# An antibody meets a fibronectin type-III domain, one mutant at a time

The surface this antibody covers is a patch of beta strands and neighboring loops on a fibronectin type-III domain-containing protein from Amniota. It mixes acidic, basic and aromatic side chains.

The target sequence: MSGANSKSLAFTGVLLSCLETILSANTAPDIPVIDQAYSKLSNSITVEWRAVPGATNYMLTAQDGDSFVETIVKSSPGTVTGLKPATLYRITVRSINSGGKSQPSPFRKVKTGGLSKSYVKFCMLL

The starting antibody Fv: VH: QVQLVQSGAEVKKPGASVKVSCKASGYTFTDSVINWVRQAPGQGLEWIGWINPKNGNTKYNEKFKGRVTMTRDTSISTAYMELSRLRSDDTAVYYCATRAKVGSSSGIYWGQGTLVTVSS VL: DIQMTQSPSSLSASVGDRVTITCKASQNYQGYHAWFQQKPGKAPKALIYSDNKLQSGVPSRFSGSGSGTDFTLTISSLQPEDFATYYCQQNFEGTWTFGQGTKLEIK

Backbone model:
Amino acid sequence: MSGANSKSLAFTGVLLSCLETILSANTAPDIPVIDQAYSKLSNSITVEWRAVPGATNYMLTAQDGDSFVETIVKSSPGTVTGLKPATLYRITVRSINSGGKSQPSPFRKVKTGGLSKSYVKFCMLL
Amino acid sequence: QVQLVQSGAEVKKPGASVKVSCKASGYTFTDSVINWVRQAPGQGLEWIGWINPKNGNTKYNEKFKGRVTMTRDTSISTAYMELSRLRSDDTAVYYCATRAKVGSSSGIYWGQGTLVTVSS
Amino acid sequence: DIQMTQSPSSLSASVGDRVTITCKASQNYQGYHAWFQQKPGKAPKALIYSDNKLQSGVPSRFSGSGSGTDFTLTISSLQPEDFATYYCQQNFEGTWTFGQGTKLEIK
Repeated sequence: MSGANSKSLAFTGVLLSCLETILSANTAPDIPVIDQAYSKLSNSITVEWRAVPGATNYMLTAQDGDSFVETIVKSSPGTVTGLKPATLYRITVRSINSGGKSQPSPFRKVKTGGLSKSYVKFCMLL
Repeated sequence: QVQLVQSGAEVKKPGASVKVSCKASGYTFTDSVINWVRQAPGQGLEWIGWINPKNGNTKYNEKFKGRVTMTRDTSISTAYMELSRLRSDDTAVYYCATRAKVGSSSGIYWGQGTLVTVSS
Repeated sequence: DIQMTQSPSSLSASVGDRVTITCKASQNYQGYHAWFQQKPGKAPKALIYSDNKLQSGVPSRFSGSGSGTDFTLTISSLQPEDFATYYCQQNFEGTWTFGQGTKLEIK
């Protein structure tokens, strides 16, 4: 094995220590808490939460009974799209790292906006 | 009146496949997913998966992944569940179920069940 | 994986009794919760959906309550037609998970 020298031995020791640290810290991050959740458009909900230490990503879920939409984002705020208009959703956030996903945050109820008033007025005038 | 009507009982040998149908009426078929659930004799309820009739998307319980296929025919408001490579512990009553809205009423509705018997 | 544990697994009660059945989720997934009634040889029948909403056509003596991991079905005054097996269920992100069932028998 060419390349086995004092630097290689020191590198091997550091690598083993890193592996032990990674294995000992292999747990999902803490559960997020939603600060605000709201809908400005008929097809989306925006969610704000405080950053969770150690999280690399977050999973946002909007659920209406058996129907649900998931979105993965790197940081707050995040927006879930593809939602039905005028529909009440349960919104949760999970934090994610190499150790897994947290349990979901306590949910918030958010109703998506209705169809545009301009569109509705136009249809009524016809 | 929401109604889910399933195909009749089946007797199969190990290694065969079975395809159970579920015909929906009384609501808009494409508005709700169809769940499939089974119950072995004297046992509890076990979720198999769902199909979304609007787009054909499915989600399967990992226990059945690779052996189950769910399909639908929107022209006759019918969902199908096919289970392959049958074995004796697949003997059960198979149900379809959906969450549906009709006017202001909402709820969860079940088919009558289909007995599938797998025996040598 | 979510596990739903019902308590008790069976009980005996008399007509007119108040009955409480509990269901505990192994984790708090914030999902939708339901209760089903099943009589021998029959399909399950929904009693409660979306945690505490009464299915149309179900008598008001049935009620659902709870949040987080703990959910309860209450029958305020037991009737002869209520002797059956009861299942709790959670729907989280499209996945259905059932409790093991509670058999309610006449005393």

One stretch of the patch runs from T61 to E70 and turns through a loop at G65 and D66. The rest comprises strand residues R90, T92, R94 and K109 and a loop from Q103 to F107.

Target residues have no prefix, while H: and L: mark the antibody's heavy and light chains, each numbered sequentially rather than by an antibody scheme. Every structure and effect on binding here is computed, not measured, and reflects how a predicted interface is judged. Each mutant is made from the running best and compared with it.

## L:Y29W + L:D51N

What comes of enlarging a CDR-L1 aromatic while neutralizing a CDR-L2 acid? Predicted affinity decreases sharply. In the starting design, L:Y29 rests against P104 and L:D51 forms a salt bridge with R90, but the mutant cannot be placed reliably on the target. Losing the charge pair is a plausible cause, though the bulkier tryptophan could also be responsible.

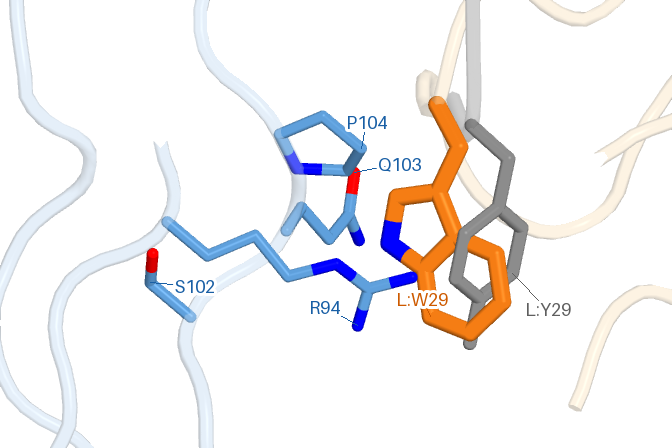
L:Y29W laid onto the earlier pose near target R94, Q103 and P104, with the old side chain gray, the new one orange and target residues blue. These views use one predicted model apiece and draw its polar contacts as dashes; a bond that most other predictions lack is treated as absent in the text.

## L:G94P

Does a rigid proline suit this spot in CDR-L3? Predicted affinity is essentially unchanged. L:G94 only grazes Q63, D66 and F68, whereas the proline ring settles against D66 and F68. The closer fit brings no evident benefit, and the starting design remains the running best.

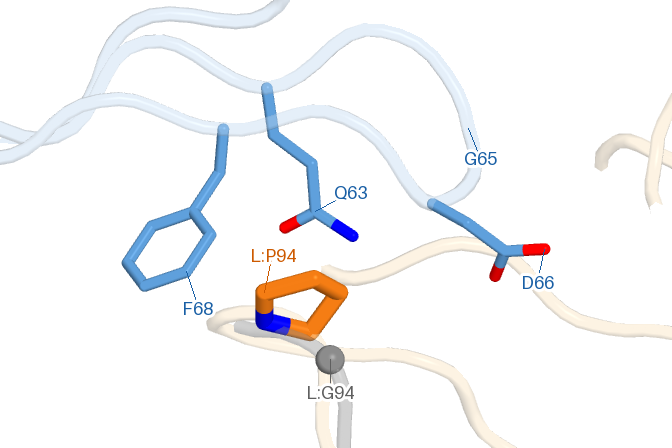
L:G94P with target Q63, G65, D66 and F68.

## H:V33Y

What if a small CDR-H1 side chain becomes a large aromatic? Predicted affinity increases, making this the running best. The valine touches D66, while the tyrosine reaches both D66 and S67, and nearby H:N35 gains a hydrogen bond to D66. The ring probably covers more of this target loop and may help seat its neighbor.

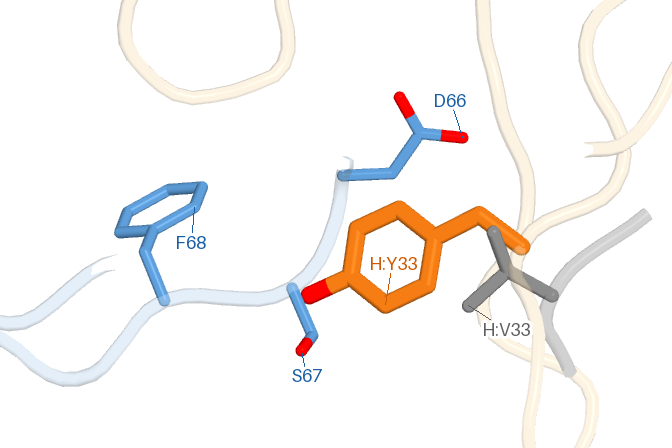
H:V33Y with target D66, S67 and F68.

## L:Q27A + L:Y32T

Can CDR-L1 manage with two smaller side chains? The calculation strongly disfavors the pair. L:Q27 ordinarily hydrogen bonds to Q103, and L:Y32 lies across Q63, D64, G65 and R90, hydrogen bonding to the backbone of Q63 and G65. The mutant has no dependable binding geometry. Threonine is unlikely to fill the space the ring leaves, but the two substitutions cannot be judged separately.

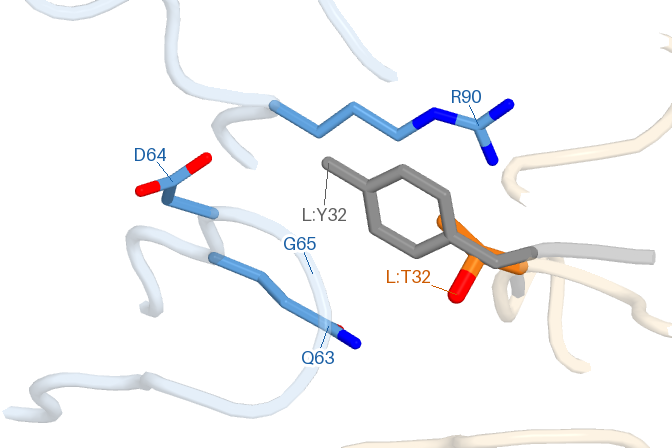
L:Y32T with target Q63, D64, G65 and R90.

## L:G31W

Is there room for tryptophan in place of a CDR-L1 glycine? A large drop in predicted affinity follows. The backbone hydrogen bond from L:G31 to R90 survives, and the new ring adds contact with Q63 and T92, but neighboring L:Q30 loses touch with S105. The loop may depend on glycine's small size or backbone freedom to sit properly, which extra contact would not replace.

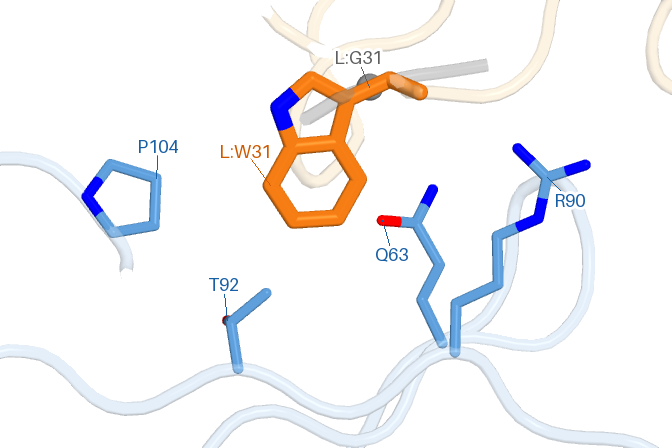
L:G31W with target Q63, R90, T92 and P104.

## H:R99N + L:D51Y

How does the design respond to losing a positive charge in CDR-H3 and a negative one in CDR-L2? Predicted affinity falls steeply. In the running best, H:R99 leans on G65 and L:D51 pairs with R90. With both replaced, no trustworthy arrangement of the complex emerges, and this mutant alone cannot show which change matters.

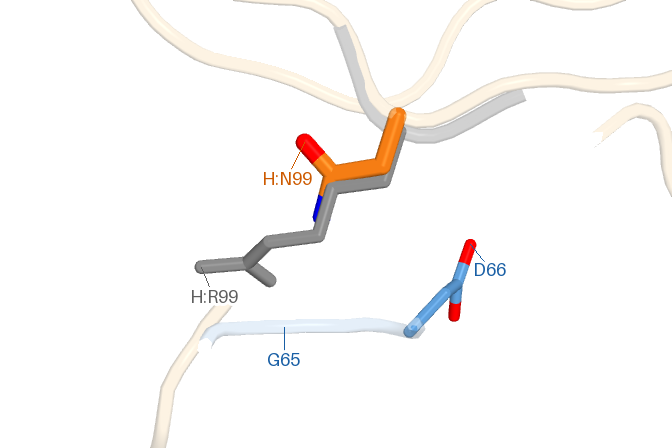
H:R99N laid onto the earlier pose beside target G65 and D66.

## L:D51Y

What does the CDR-L2 tyrosine do by itself? It is heavily disfavored by the calculation. The antibody's placement is again uncertain, so this substitution is enough to do the damage, and the effect of H:R99N stays unknown. Neither tyrosine nor the earlier asparagine can make the salt bridge that L:D51 makes with R90, which suggests that the negative charge is important.

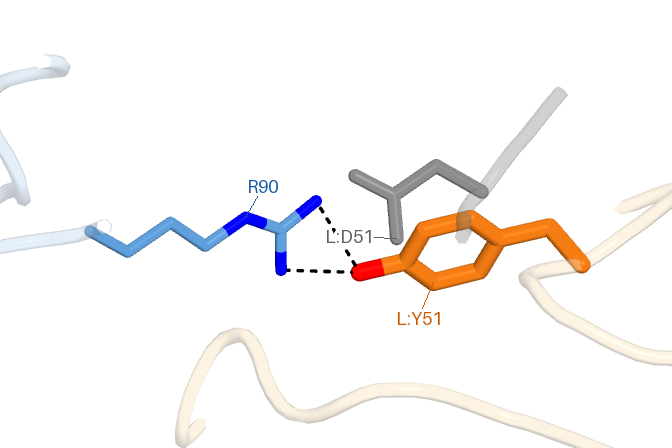
L:D51Y with target R90.

## L:Y32F

Does this CDR-L1 tyrosine need its hydroxyl? Predicted affinity holds about level, and the running best keeps its tyrosine. Phenylalanine gives up the hydrogen bonds to the Q63 and G65 backbone but still lies against Q63, D64, G65 and R90. The ring seems to do most of the work, which fits the poor showing of the mutant that carried threonine here.

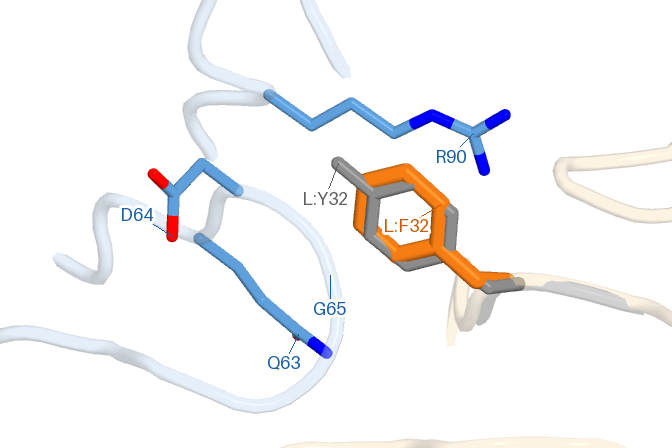
L:Y32F with target Q63, D64, G65 and R90.

## H:N35A

What happens when a CDR-H1 asparagine is trimmed to alanine? Predicted affinity decreases. The hydrogen bond from H:N35 to D66 disappears, and alanine makes no lasting contact with the target. H:Y33 picks up F68, but L:Q30 loses its contacts with S105 and P106 and its hydrogen bond to the F107 backbone. A polar partner for D66 may therefore help position the whole antibody.

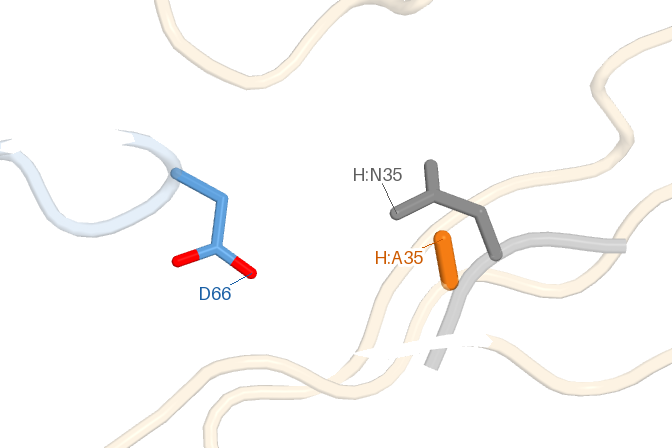
H:N35A with target D66.

## L:E93R + L:W96A

How does CDR-L3 fare with a charge reversed and a tryptophan cut back? The calculation shows no real preference, so neither substitution is kept. L:E93 touches T61 and forms a salt bridge with R94, but sits close to the like-charged E70. Arginine inverts this, pairing with E70 and touching F68 while approaching the positive R94.

Meanwhile, alanine loses the hydrogen bond and packing that L:W96 has with D66, and both L:Q30 and L:F92 gain contact with Q63. These gains and losses may cancel, or each may matter little.

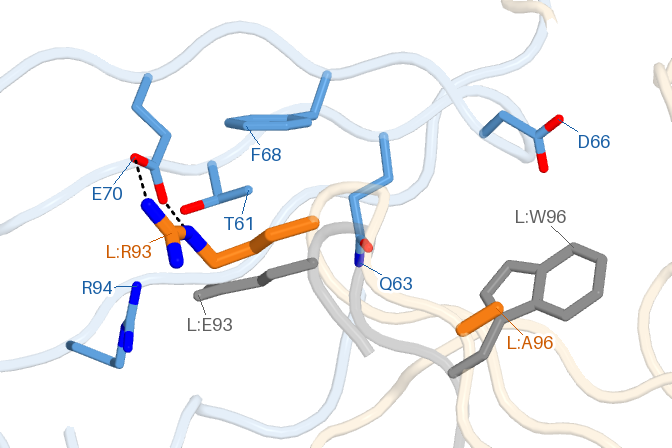
L:E93R + L:W96A with target T61, Q63, D66, F68, E70 and R94.

## L:N91D

Can an acid stand in for a CDR-L3 amide of nearly the same shape? Predicted affinity drops by a wide margin. L:N91 touches and hydrogen bonds to D66, while the mutant finds no convincing position on the target. Aspartate lacks the amide's hydrogen bond donor and would put one negative charge beside another, a likely explanation.

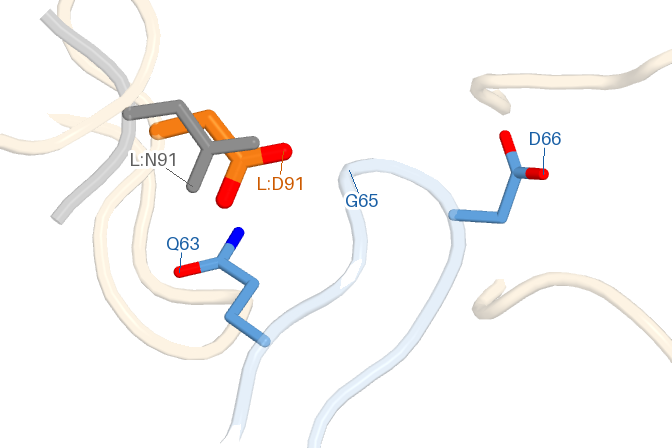
L:N91D with target Q63, G65 and D66.

## H:I108Y + L:E93Q

What about a tyrosine in CDR-H3 together with a glutamine in CDR-L3? The calculation favors this mutant, and both substitutions join H:V33Y in the running best. L:Q93 gives up glutamate's contacts with T61, Q63 and R94, instead touching F68 and hydrogen bonding to E70. L:W96 also loses its hydrogen bond to D66.

A neutral amide plausibly suits a spot between E70 and R94, where either charge would meet its like. Neither H:I108 nor H:Y108 makes sustained target contact, but an indirect effect is possible, so the credit belongs to the pair.

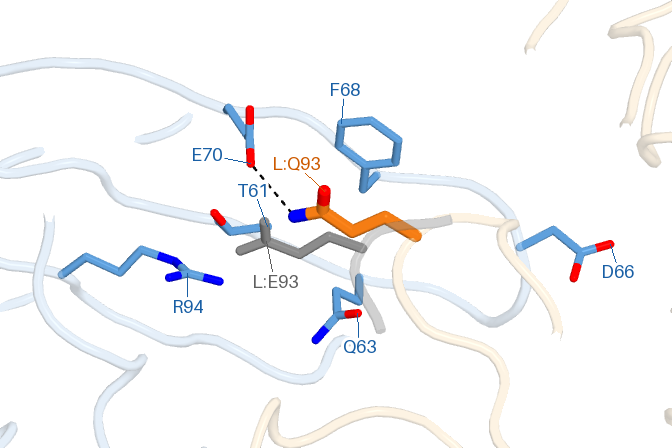
L:E93Q with target T61, Q63, D66, F68, E70 and R94.

## L:G31Y + L:W96R

Will the light chain take a tyrosine in CDR-L1 and an arginine in CDR-L3? Predicted affinity is much lower. L:Y31 only brushes R90, losing glycine's backbone hydrogen bond, and L:R96 stays as marginal to D66 as the tryptophan now is.

Elsewhere, H:Y33 shifts from D66 to F68 and H:R99 gains contact with D66, while the salt bridge from H:K101 to D64 and the hydrogen bond from L:Q27 to Q103 vanish. The result echoes L:G31W and suggests that bulk disturbs this loop, although the arginine may contribute.

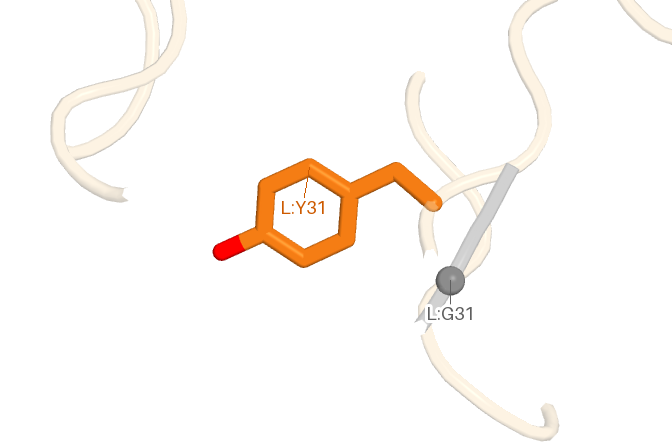
Close-up of L:G31Y, with no target residue near enough to be drawn.

## H:N35H

How does histidine compare with the CDR-H1 asparagine? Predicted affinity rises, and H:N35H is carried into the running best. In the preceding design, H:N35 has only glancing contact with D66. Histidine both presses against D66 and hydrogen bonds to it, although H:K101 loses its salt bridge to D64. Taken with the alanine result, this suggests a need for a donor large enough to reach the aspartate.

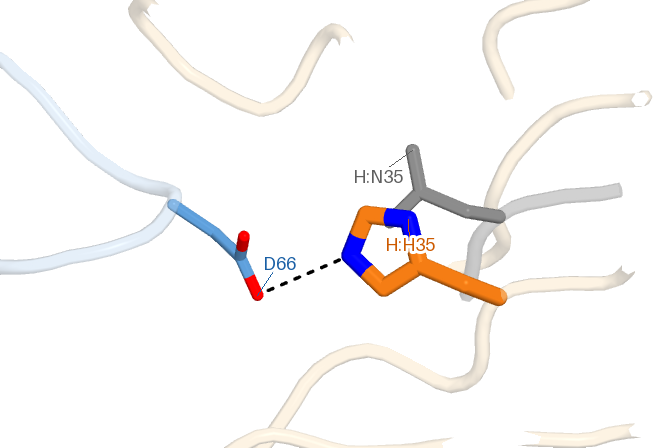
H:N35H with target D66.

## H:Y33V

What if the original valine returns to CDR-H1? The reversal is strongly disfavored by the calculation. H:Y33 rests on D66, and without it the modelled complex becomes unreliable. Valine did support a bound arrangement in the starting design, so the later substitutions may have made the antibody more dependent on the ring.

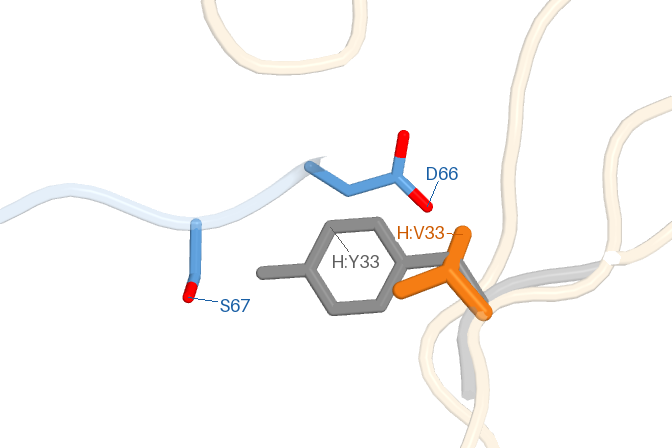
H:Y33V laid onto the earlier pose beside target D66 and S67.

## L:N91D in the new background

Does the CDR-L3 aspartate behave differently with the newer substitutions in place? Predicted affinity again decreases greatly. This time the contacts can be read: the hydrogen bond from L:N91 to D66 gives way to an aspartate pressed against that same acid. L:S50 also loses its backbone hydrogen bond to R90, and L:K53 moves away from the like-charged K109. Repulsion from D66 would explain the result in both backgrounds.

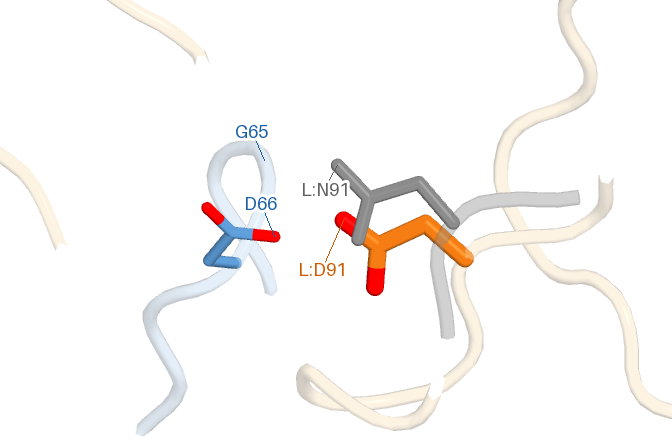
L:N91D with target G65 and D66.

## H:Y33D

What does an acid do in place of the CDR-H1 tyrosine? The calculation disfavors it. The ring's packing against D66 is replaced by a nearby negative charge, H:H35 loses its own packing there, and L:K53 again leaves K109. Lost coverage and repulsion probably both contribute, though the contacts do not explain why the penalty is milder than with valine.

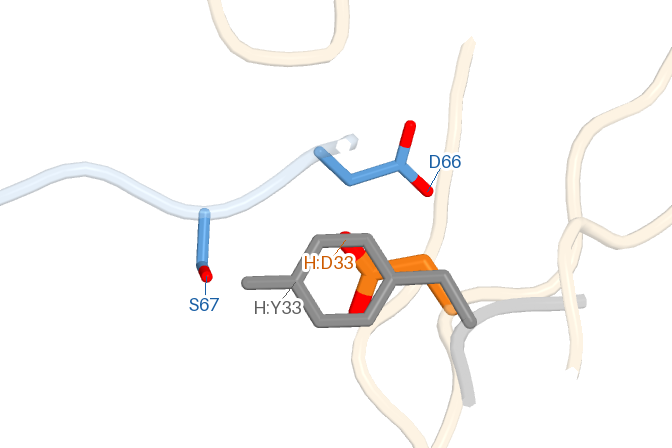
H:Y33D with target D66 and S67.

## What this target wants from a binder

The best design overall carries H:V33Y + H:N35H + H:I108Y + L:E93Q. Its predicted affinity is far above that of the starting antibody, and its interface is modelled with confidence.

Its sequence: VH: QVQLVQSGAEVKKPGASVKVSCKASGYTFTDSYIHWVRQAPGQGLEWIGWINPKNGNTKYNEKFKGRVTMTRDTSISTAYMELSRLRSDDTAVYYCATRAKVGSSSGYYWGQGTLVTVSS VL: DIQMTQSPSSLSASVGDRVTITCKASQNYQGYHAWFQQKPGKAPKALIYSDNKLQSGVPSRFSGSGSGTDFTLTISSLQPEDFATYYCQQNFQGTWTFGQGTKLEIK

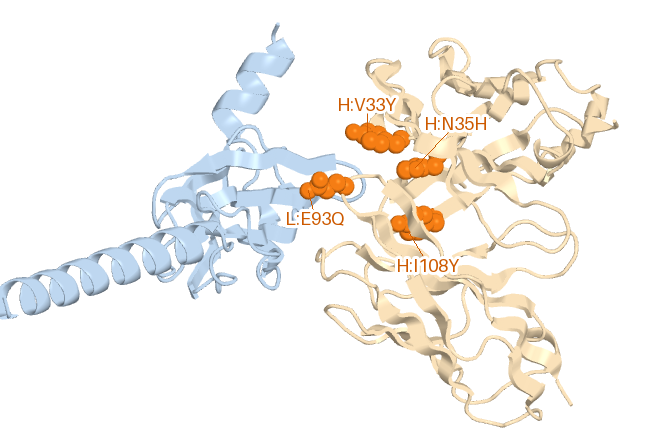
The final complex, with the target pale blue, the antibody pale orange and side chains that differ from the start shown as orange spheres.

Around D66, the predictions favor an aromatic ring and hydrogen bond donors: tyrosine at H:33, histidine at H:35 and asparagine at L:91. At R90 they favor the salt bridge from L:D51, glycine at L:31, and a ring at L:32, where tyrosine and phenylalanine do about equally well.

A neutral glutamine at L:93 fits beside F68 and E70, though it is favored only as part of a pair with H:I108Y. L:Q30 spans T92 and the loop from P104 to F107, but no mutant tests its side chain.

The changes to avoid, by these predictions, are placing acids next to D66, shrinking H:33 or H:35, adding bulk at L:31, and taking away the negative charge that faces R90.